Designing a nanobody against 8-oxo-dGTP diphosphatase

The target, 8-oxo-dGTP diphosphatase, has this sequence: MKRVHIVAGIIFNPEKKQIYITKRPDHAHKGGFWEFPGGKVEKNESAVDAIERELFEEIGIHDLRSEVFQHFDFDYSDKALSFDFFVVHSFIGTPFCKEGQQGRWVNVENLADYSFPEANIPVVKSVMKHFYFEK

The starting nanobody has this one: QVQLQESGGGLVQPGGSLRLSCAASGRISNIGSMSWFRQAPGKEREFVAVAYGNPLILFYADSVQGRFTVSRDDAKNTVYLQMNSLKPEDTAVYYCAIRRPFGRPSEYTYWGQGTQVTVSA

Predicted structure:
């Protein structure tokens, strides 16, 4: 089973109280779930370059100040995934969904009110623990 | 309107255990998280534990991690706090709180009246 490498952004607003999340259109794969914006790492592309490219393409932000927050593998019955989640501390631009998604700023403490794919539940918990309950 | 009633507090010796319950009644169709807070005399109210229910996700204050367990029974709209290995520092009035999901401007947090827990010889 080939493992697909995914990068995703945990994107904070300037006040560091809210995170930008997106919801795929209902007709798309995993439609109806909320997710952290991101996508596949391309051949011969670093994860850092991938998150820069993906966030520009999807929501129009660039010049990220980011760092790896969490890495893990996750196996669905039909595919194997490898995730790098980046915390994006700052950026240039205003997030705007360019690919038909719905986008929303949500308070960190409310993140678990939103439905995420099973693979994302551990990072949702880690983000809430690290950036709300431990701070 | 939602009403919360805590129970299960009391006097216990160090090292002992107590189980707190908090039952919600009234208009309760949209509960996001169910939480426990505590306030010791002369101190600010502090977070103890929270249970989110979709999916079940639990968080604890560092001071109680490993000793306290929060759980919820959504069929009864009740949250529990199992407190083990109690210390004098755990002496406080314990409050339960319920928050509606999604953190919108119409979000409301409802508080109970509290139940006293005293850890002393």
């Amino acid at each position: 089973m080939k493992r697909v490498h995914i990068v995703a952004g945990i994107i904070f607003n300037p006040e560091k109280k809210q995170i930008y999340i997106t919801k795929r259109p209902d007709h798309a794969h995993k439609g109806g779930f909320w997710e952290f914006p991101g996508g596949k790492v391309e051949k011969n592309e670093s994860a850092v370059d991938a998150i820069e490219r993906e966030l520009f393409e999807e929501i129009g932000i660039h010049d990220l100040r980011s760092e790896v927050f969490q890495h893990f593998d996750f196996d669905y019955s039909d595919k194997a995934l490898s995730f790098d989640f980046f915390v994006v501390h700052s950026f240039i631009g205003t997030p705007f969904c360019k690919e038909g998604q719905q986008g929303r700023w949500v308070n960190v403490e409310n993140l678990a009110d939103y439905s995420f794919p099973e693979a994302n539940i551990p990072v949702v918990k880690s983000v809430m623990k690290h950036f709300y309950f431990e701070k | 309107q939602v009403q919360l009633q805590e129970s299960g507090g009391g006097l216990v010796q160090p090292g002992g255990s107590l189980r707190l319950s908090c039952a919600a009644s009234g208009r309760i169709s949209n509960i996001g998280s169910m939480s426990w807070f505590r306030q010791a005399p002369g101190k600010e109210r502090e977070f103890v534990a929270v249970a989110y229910g979709n999916p079940l996700i639990l968080f604890y204050a560092d001071s109680v991690q490993g000793r306290f367990t929060v759980s919820r029974d959504d069929a009864k709209n009740t949250v529990y706090l199992q407190m083990n290995s109690l210390k004098p520092e755990d002496t406080a009035v314990y409050y339960c709180a319920i928050r509606r999901p999604f953190g919108r401007p119409s979000e409301y947090t409802y508080w109970g009246q509290g139940t006293q827990v005293t850890v002393s010889a």

The site is a mostly helical stretch of the target, with acidic Glu109 and Asp113 near a surface formed by Ala112, Ile121, Lys125, Met128 and Phe133. The nanobody's CDR3 loop starts out against Asp113 and Tyr114, while CDR2 covers the more nonpolar surface. Residues are numbered sequentially along each chain, not by an antibody scheme.

All structures and binding outcomes here are computed rather than measured. Each trial mutates the best design so far, called the current lead, and is compared with it.

Q: Arg99 in CDR3 forms a salt bridge with target Asp113. What does R99S do?

A: It ranks lower and is dropped. The variant cannot be placed reliably on the target, but serine is short and uncharged, so losing the salt bridge is the likely cost.

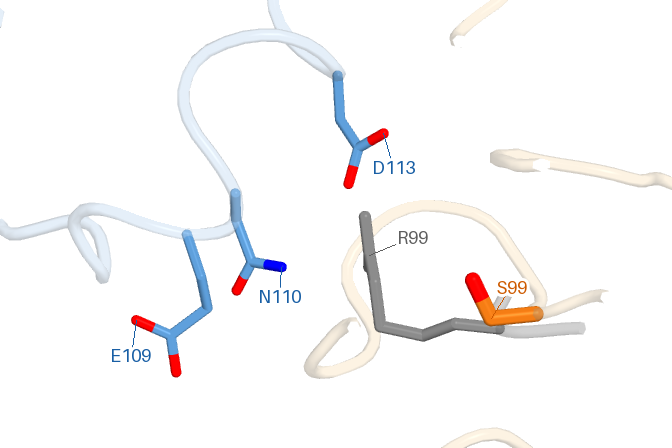
R99S near target Glu109, Asn110 and Asp113, with the old side chain in gray, the new one in orange and target residues in blue. In every panel, a dashed line is a polar contact in that particular model; the text follows the consensus of the predictions, so the two can differ.

Q: What about R99D, which reverses the charge facing target Asp113?

A: This is predicted to be strongly deleterious, so Arg99 stays. The binding geometry is again uncertain. Aspartate would probably turn attraction into repulsion beside this acidic patch.

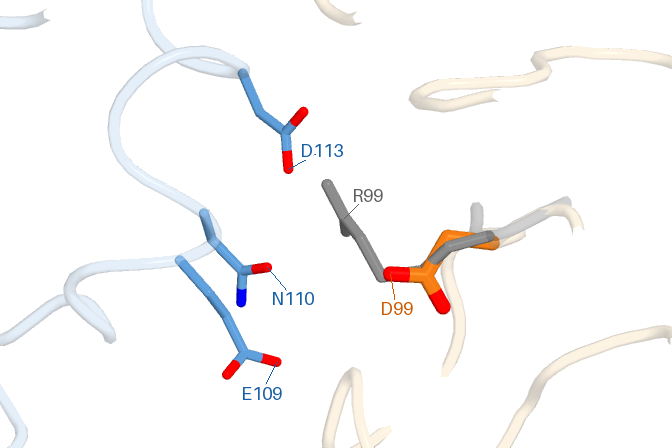
R99D, superimposed on the earlier design's pose, with target Glu109, Asn110 and Asp113.

Q: Gly53 in CDR2 has no consistent target contact, and Gly103 in CDR3 only grazes target Asn110. How do G53P and G103S fare together?

A: The pair ranks higher and becomes the current lead. Ser103 makes a backbone hydrogen bond with Asn110, and Pro53 brushes target Ala112. The new bond may help, as may stiffer loops once the glycines are gone, but neither mutation is tested alone.

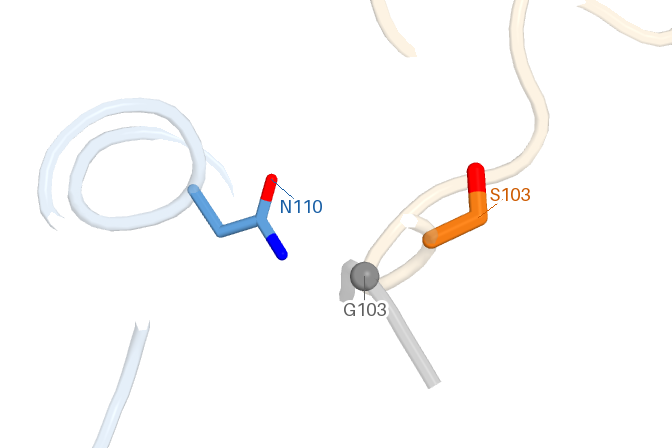
G103S beside target Asn110.

Q: Tyr52 in CDR2 hydrogen-bonds to the backbone of target Glu109 and rests against Ala112, Met128 and Phe133. What follows from Y52H plus S103Q, at the serine bonded to target Asn110?

A: They are predicted to impair binding and are not kept. His52 retains only the Ala112 contact, and Gln103 scarcely meets Asn110. Histidine probably lacks tyrosine's reach, though either loss could matter.

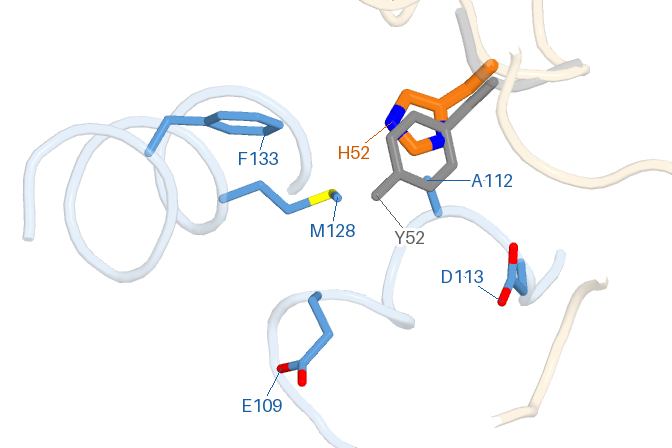
Y52H among target Glu109, Ala112, Asp113, Met128 and Phe133.

Q: In CDR3, Arg100 has no lasting target contact, while Phe102 lies against target Asp113 and Tyr114 and makes a backbone hydrogen bond with Asp113. What do R100L and F102G do?

A: The variant ranks far lower and is discarded. Neither new residue engages the target steadily, and the nanobody shifts. Its Ser33 and Tyr52 find new contacts with the acidic patch, but Pro101 leaves target Asp113 and Ser103 loses its hydrogen bond. This trial alone cannot separate the two mutations.

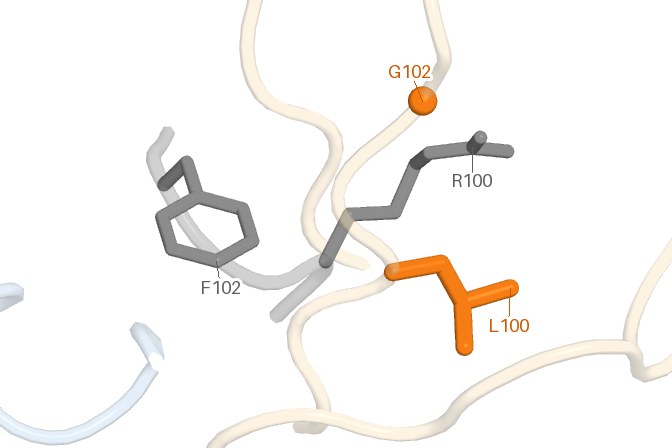
F102G and R100L, with the old binder superimposed on the new pose.

Q: And F102G alone, which removes the ring from target Asp113 and Tyr114?

A: It too ranks far below the current lead. Gly102 only skims the target's Arg104 and Tyr114, and added packing by binder Tyr52 and Arg99 does not compensate. Glycine probably costs both the ring's contact surface and some of the loop's rigidity.

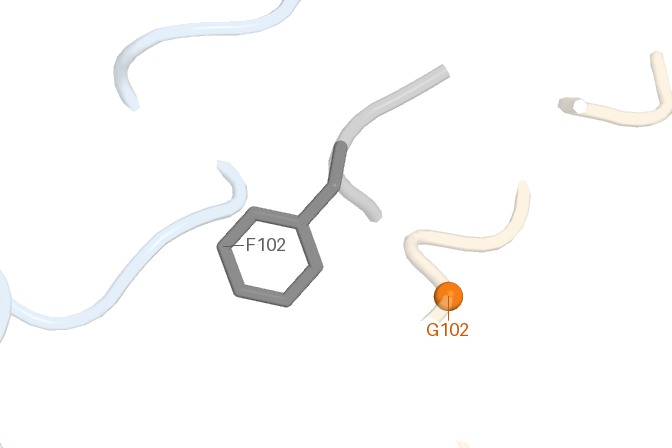
F102G, with the old binder overlaid on the new pose.

Q: Binder Tyr52 spans target Glu109, Ala112, Met128 and Phe133, and binder Ser103 bonds to Asn110. How does Y52P with S103M compare?

A: Binding is predicted to be greatly impaired, and both are dropped. No dependable pose emerges, so the contacts offer no explanation. Proline lacks tyrosine's aromatic ring and hydroxyl and might distort CDR2, but the methionine may also contribute.

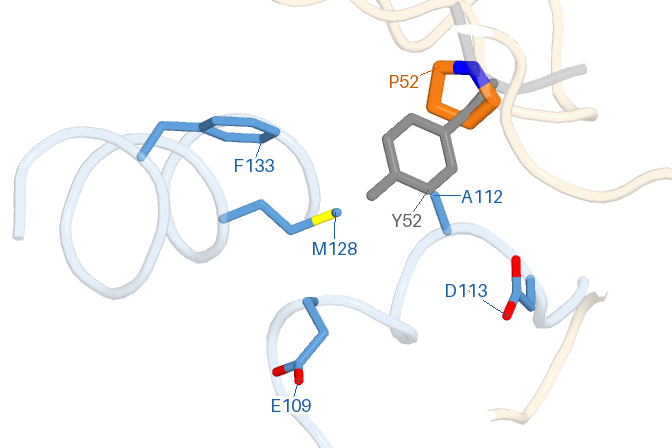
Y52P with target Glu109, Ala112, Asp113, Met128 and Phe133.

Q: What happens when R99L puts a nonpolar side chain in place of the salt bridge to target Asp113?

A: The design ranks far lower, with no reliable placement. Serine, aspartate and leucine all fall short of arginine, which suggests that this position needs a long, positively charged side chain.

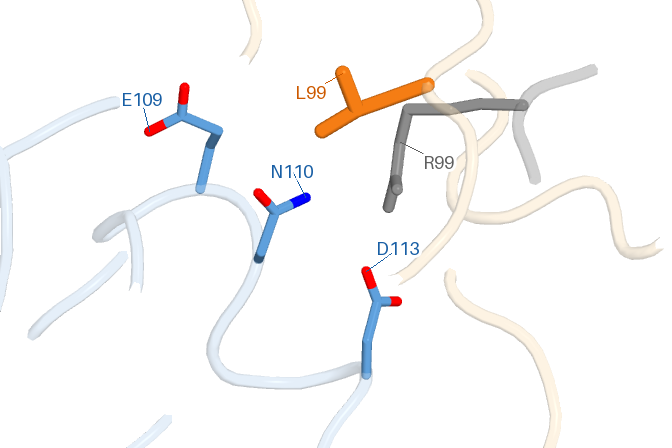
R99L near target Glu109, Asn110 and Asp113.

Q: In CDR3, Pro101 sits against target Asp113 and Pro105 against target Glu109. What is the effect of P101T with P105Y?

A: The combination is predicted to be strongly deleterious and is set aside. Thr101 has no stable contact, and Tyr105 just reaches the target's Arg104. The nanobody moves, gaining contacts through Ser33, Tyr52 and Arg99 while Phe102 loses its hold on target Asp113 and Tyr114. One or both prolines may shape the loop, or the bulky tyrosine may displace it.

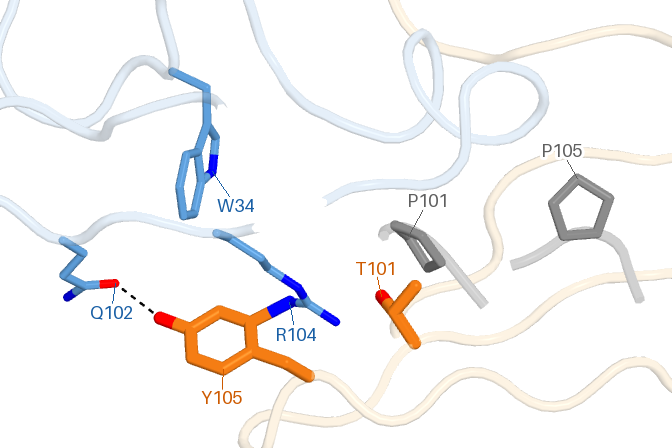
P105Y and P101T, with the old binder overlaid on the new pose, near target Trp34, Gln102 and Arg104.

Q: What does P105V alone do at the contact with target Glu109?

A: It is predicted to be neutral, and the current lead keeps Pro105. Valine rests against Glu109 too, so the proline ring itself seems dispensable.

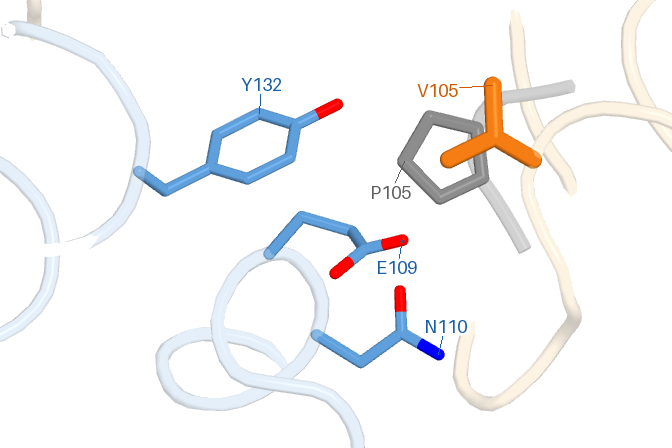
P105V with target Glu109, Asn110 and Tyr132.

Q: The nanobody's Ser29 in CDR1 and its own Arg104 in CDR3 make no persistent target contact. How do S29I and R104S fare?

A: Together they are predicted to improve binding, and both join the current lead. Neither new residue holds a contact either, so the interface does not explain the gain or show which mutation supplies it.

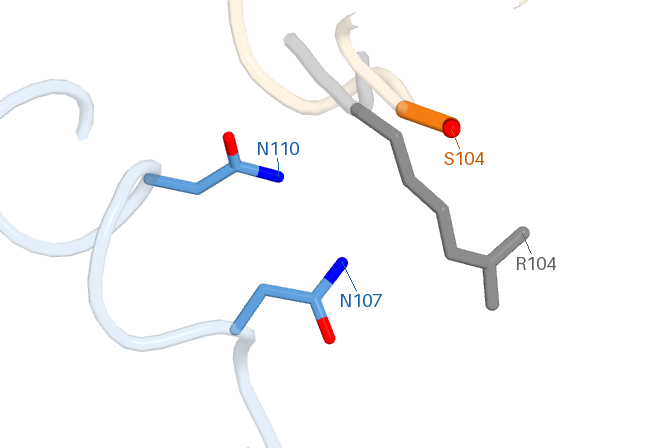
The binder's R104S near target Asn107 and Asn110.

Q: Leu56 in CDR2 lightly touches target Lys125, and binder Ser103 has its backbone bond to target Asn110. What comes of L56I with S103P?

A: This variant ranks lower and is not carried forward. Ile56 has no steady partner, and Pro103 merely grazes the target's Arg104. The pose changes, separating binder Phe102 from target Asp113 while binder Ser33, Tyr52 and Arg99 gain contacts. Proline restricts the backbone and lacks an amide hydrogen, which may disturb CDR3, though L56I cannot be excluded.

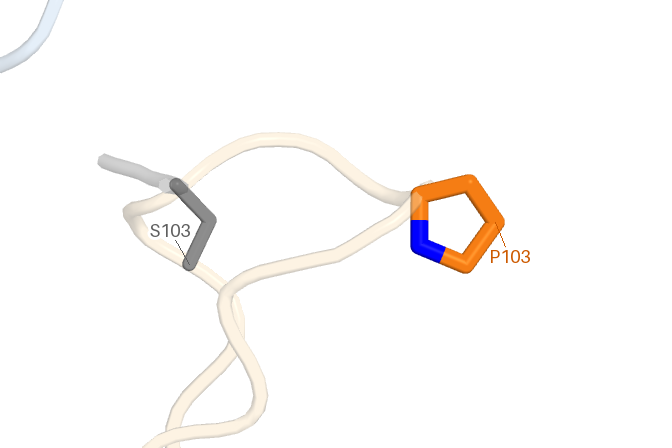
S103P, with the old binder superimposed on the new pose.

Q: Ile57 in CDR2 lies against target Ile121 and Lys125. What does I57Y do?

A: It ranks higher and becomes the current lead. Tyr57 keeps those contacts and extends to target Ala112, Val124 and Met128, probably covering this nonpolar patch more fully. Binder Leu56 takes over from Pro55 against Ile121 and gains a backbone hydrogen bond with Lys125. The gain comes despite framework Asp62 now lying near the similarly charged target Glu134.

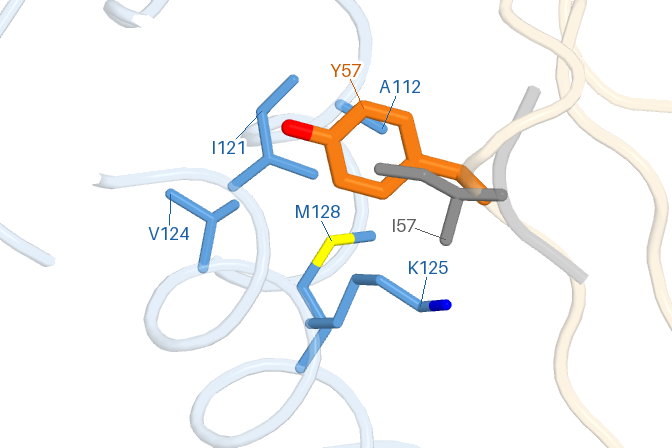
I57Y among target Ala112, Ile121, Val124, Lys125 and Met128.

Q: With binder Tyr57 on that patch and Pro105 against target Glu109, how do Y57I and P105L compare?

A: They are predicted to impair binding, so the current lead stands. Ile57 contacts only target Lys125, and Leu105 loses Glu109. Binder Leu56 gives up its new contacts as Pro55 returns to target Ile121. Undoing the tyrosine is a plausible cause, although P105L may add to it.

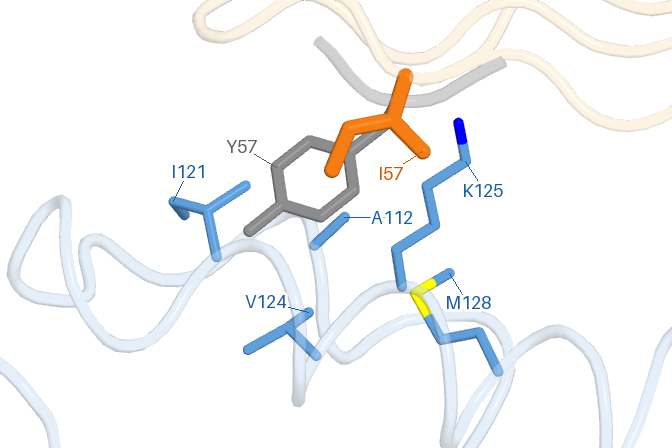
Y57I with target Ala112, Ile121, Val124, Lys125 and Met128.

Q: Binder Leu56 contacts target Ile121 and Lys125, and binder Phe102 contacts Asp113 and Tyr114. What do L56G and F102G do together?

A: The design ranks far lower and is dropped. Both glycines keep the backbone hydrogen bonds, and binder Asn54 gains a bond to the backbone of target Ala112, but the side-chain packing at both positions disappears. Given the result for F102G alone, the missing ring could account for much of the fall.

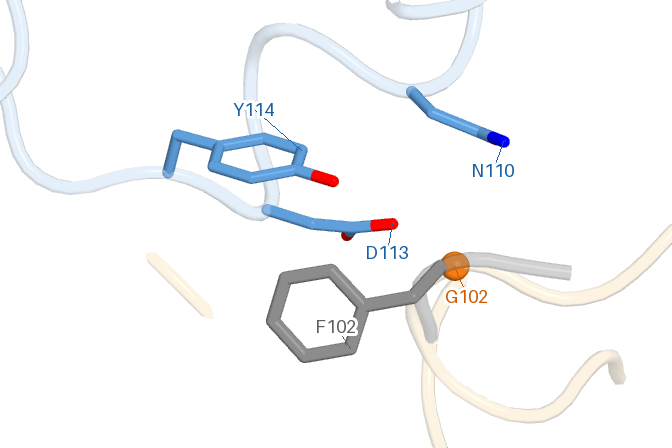
F102G near target Asn110, Asp113 and Tyr114.

Q: Binder Tyr57 touches target Ala112, Ile121, Val124, Lys125 and Met128. What does the larger ring of Y57W do?

A: It is predicted to be strongly deleterious, so Tyr57 stays. Tryptophan touches the same residues, and only the contact of binder Leu56 with Ile121 is lost. That hardly explains so large a drop, though the bulkier ring may fit less comfortably.

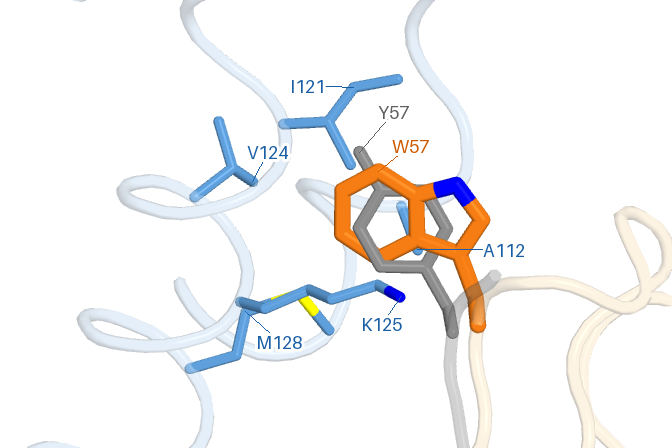
Y57W among target Ala112, Ile121, Val124, Lys125 and Met128.

Q: Binder Leu56 rests on target Ile121 and bonds to Lys125, while binder Pro105 meets Glu109. What about L56A with P105V?

A: The ranking is about unchanged, and the current lead is retained. Ala56 keeps the backbone bond without the Ile121 contact, and Val105 brushes target Asn107 and Glu109. The leucine side chain therefore seems to contribute little.

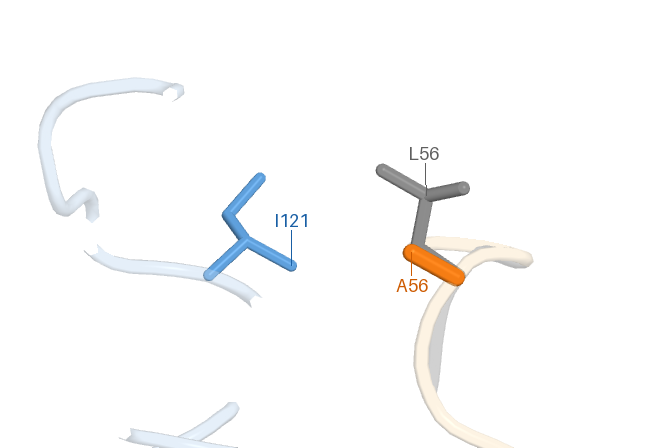
L56A beside target Ile121.

The best design overall carries S29I, G53P, I57Y, G103S and R104S. It ranks far higher than the start, and its interface is predicted with confidence.

Its sequence is: QVQLQESGGGLVQPGGSLRLSCAASGRIINIGSMSWFRQAPGKEREFVAVAYPNPLYLFYADSVQGRFTVSRDDAKNTVYLQMNSLKPEDTAVYYCAIRRPFSSPSEYTYWGQGTQVTVSA

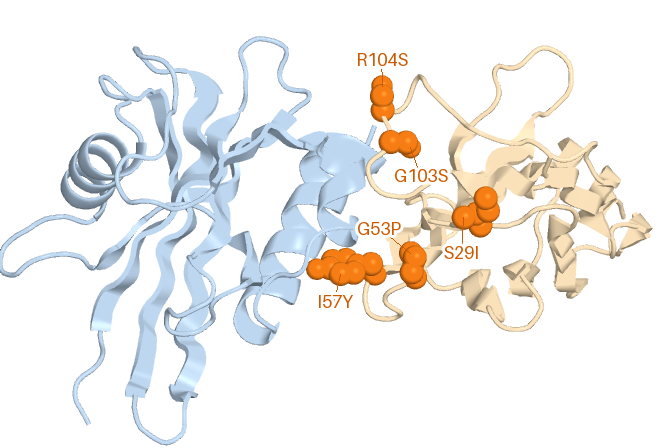
The final complex, with the target in pale blue, the nanobody in pale orange and the side chains that differ from the start as orange spheres.

Against the target's acidic patch, the predictions favor arginine at binder position 99. In the final model it forms a salt bridge with target Asp113 and hydrogen-bonds to Asn110 and the backbone of Glu109. They also favor phenylalanine at 102, against target Asp113 and Tyr114. Serine at 103 supplies a backbone bond to target Asn110, though its benefit, like those of binder Pro53, Ile29 and Ser104, is seen only in a pair.

On the nonpolar surface, the predictions favor tyrosine at binder position 57 and, less directly, at 52. Binder Phe47, Val50 and Phe59 complete the packing around target Phe133 but are untested. Positions 56 and 105 are more forgiving, accepting alanine and valine respectively. The changes to avoid, as modelled, are removing the positive charge at 99, glycine at 102 and tryptophan at 57. Paired trials also argue for caution in replacing Tyr52, Pro101 or Ser103.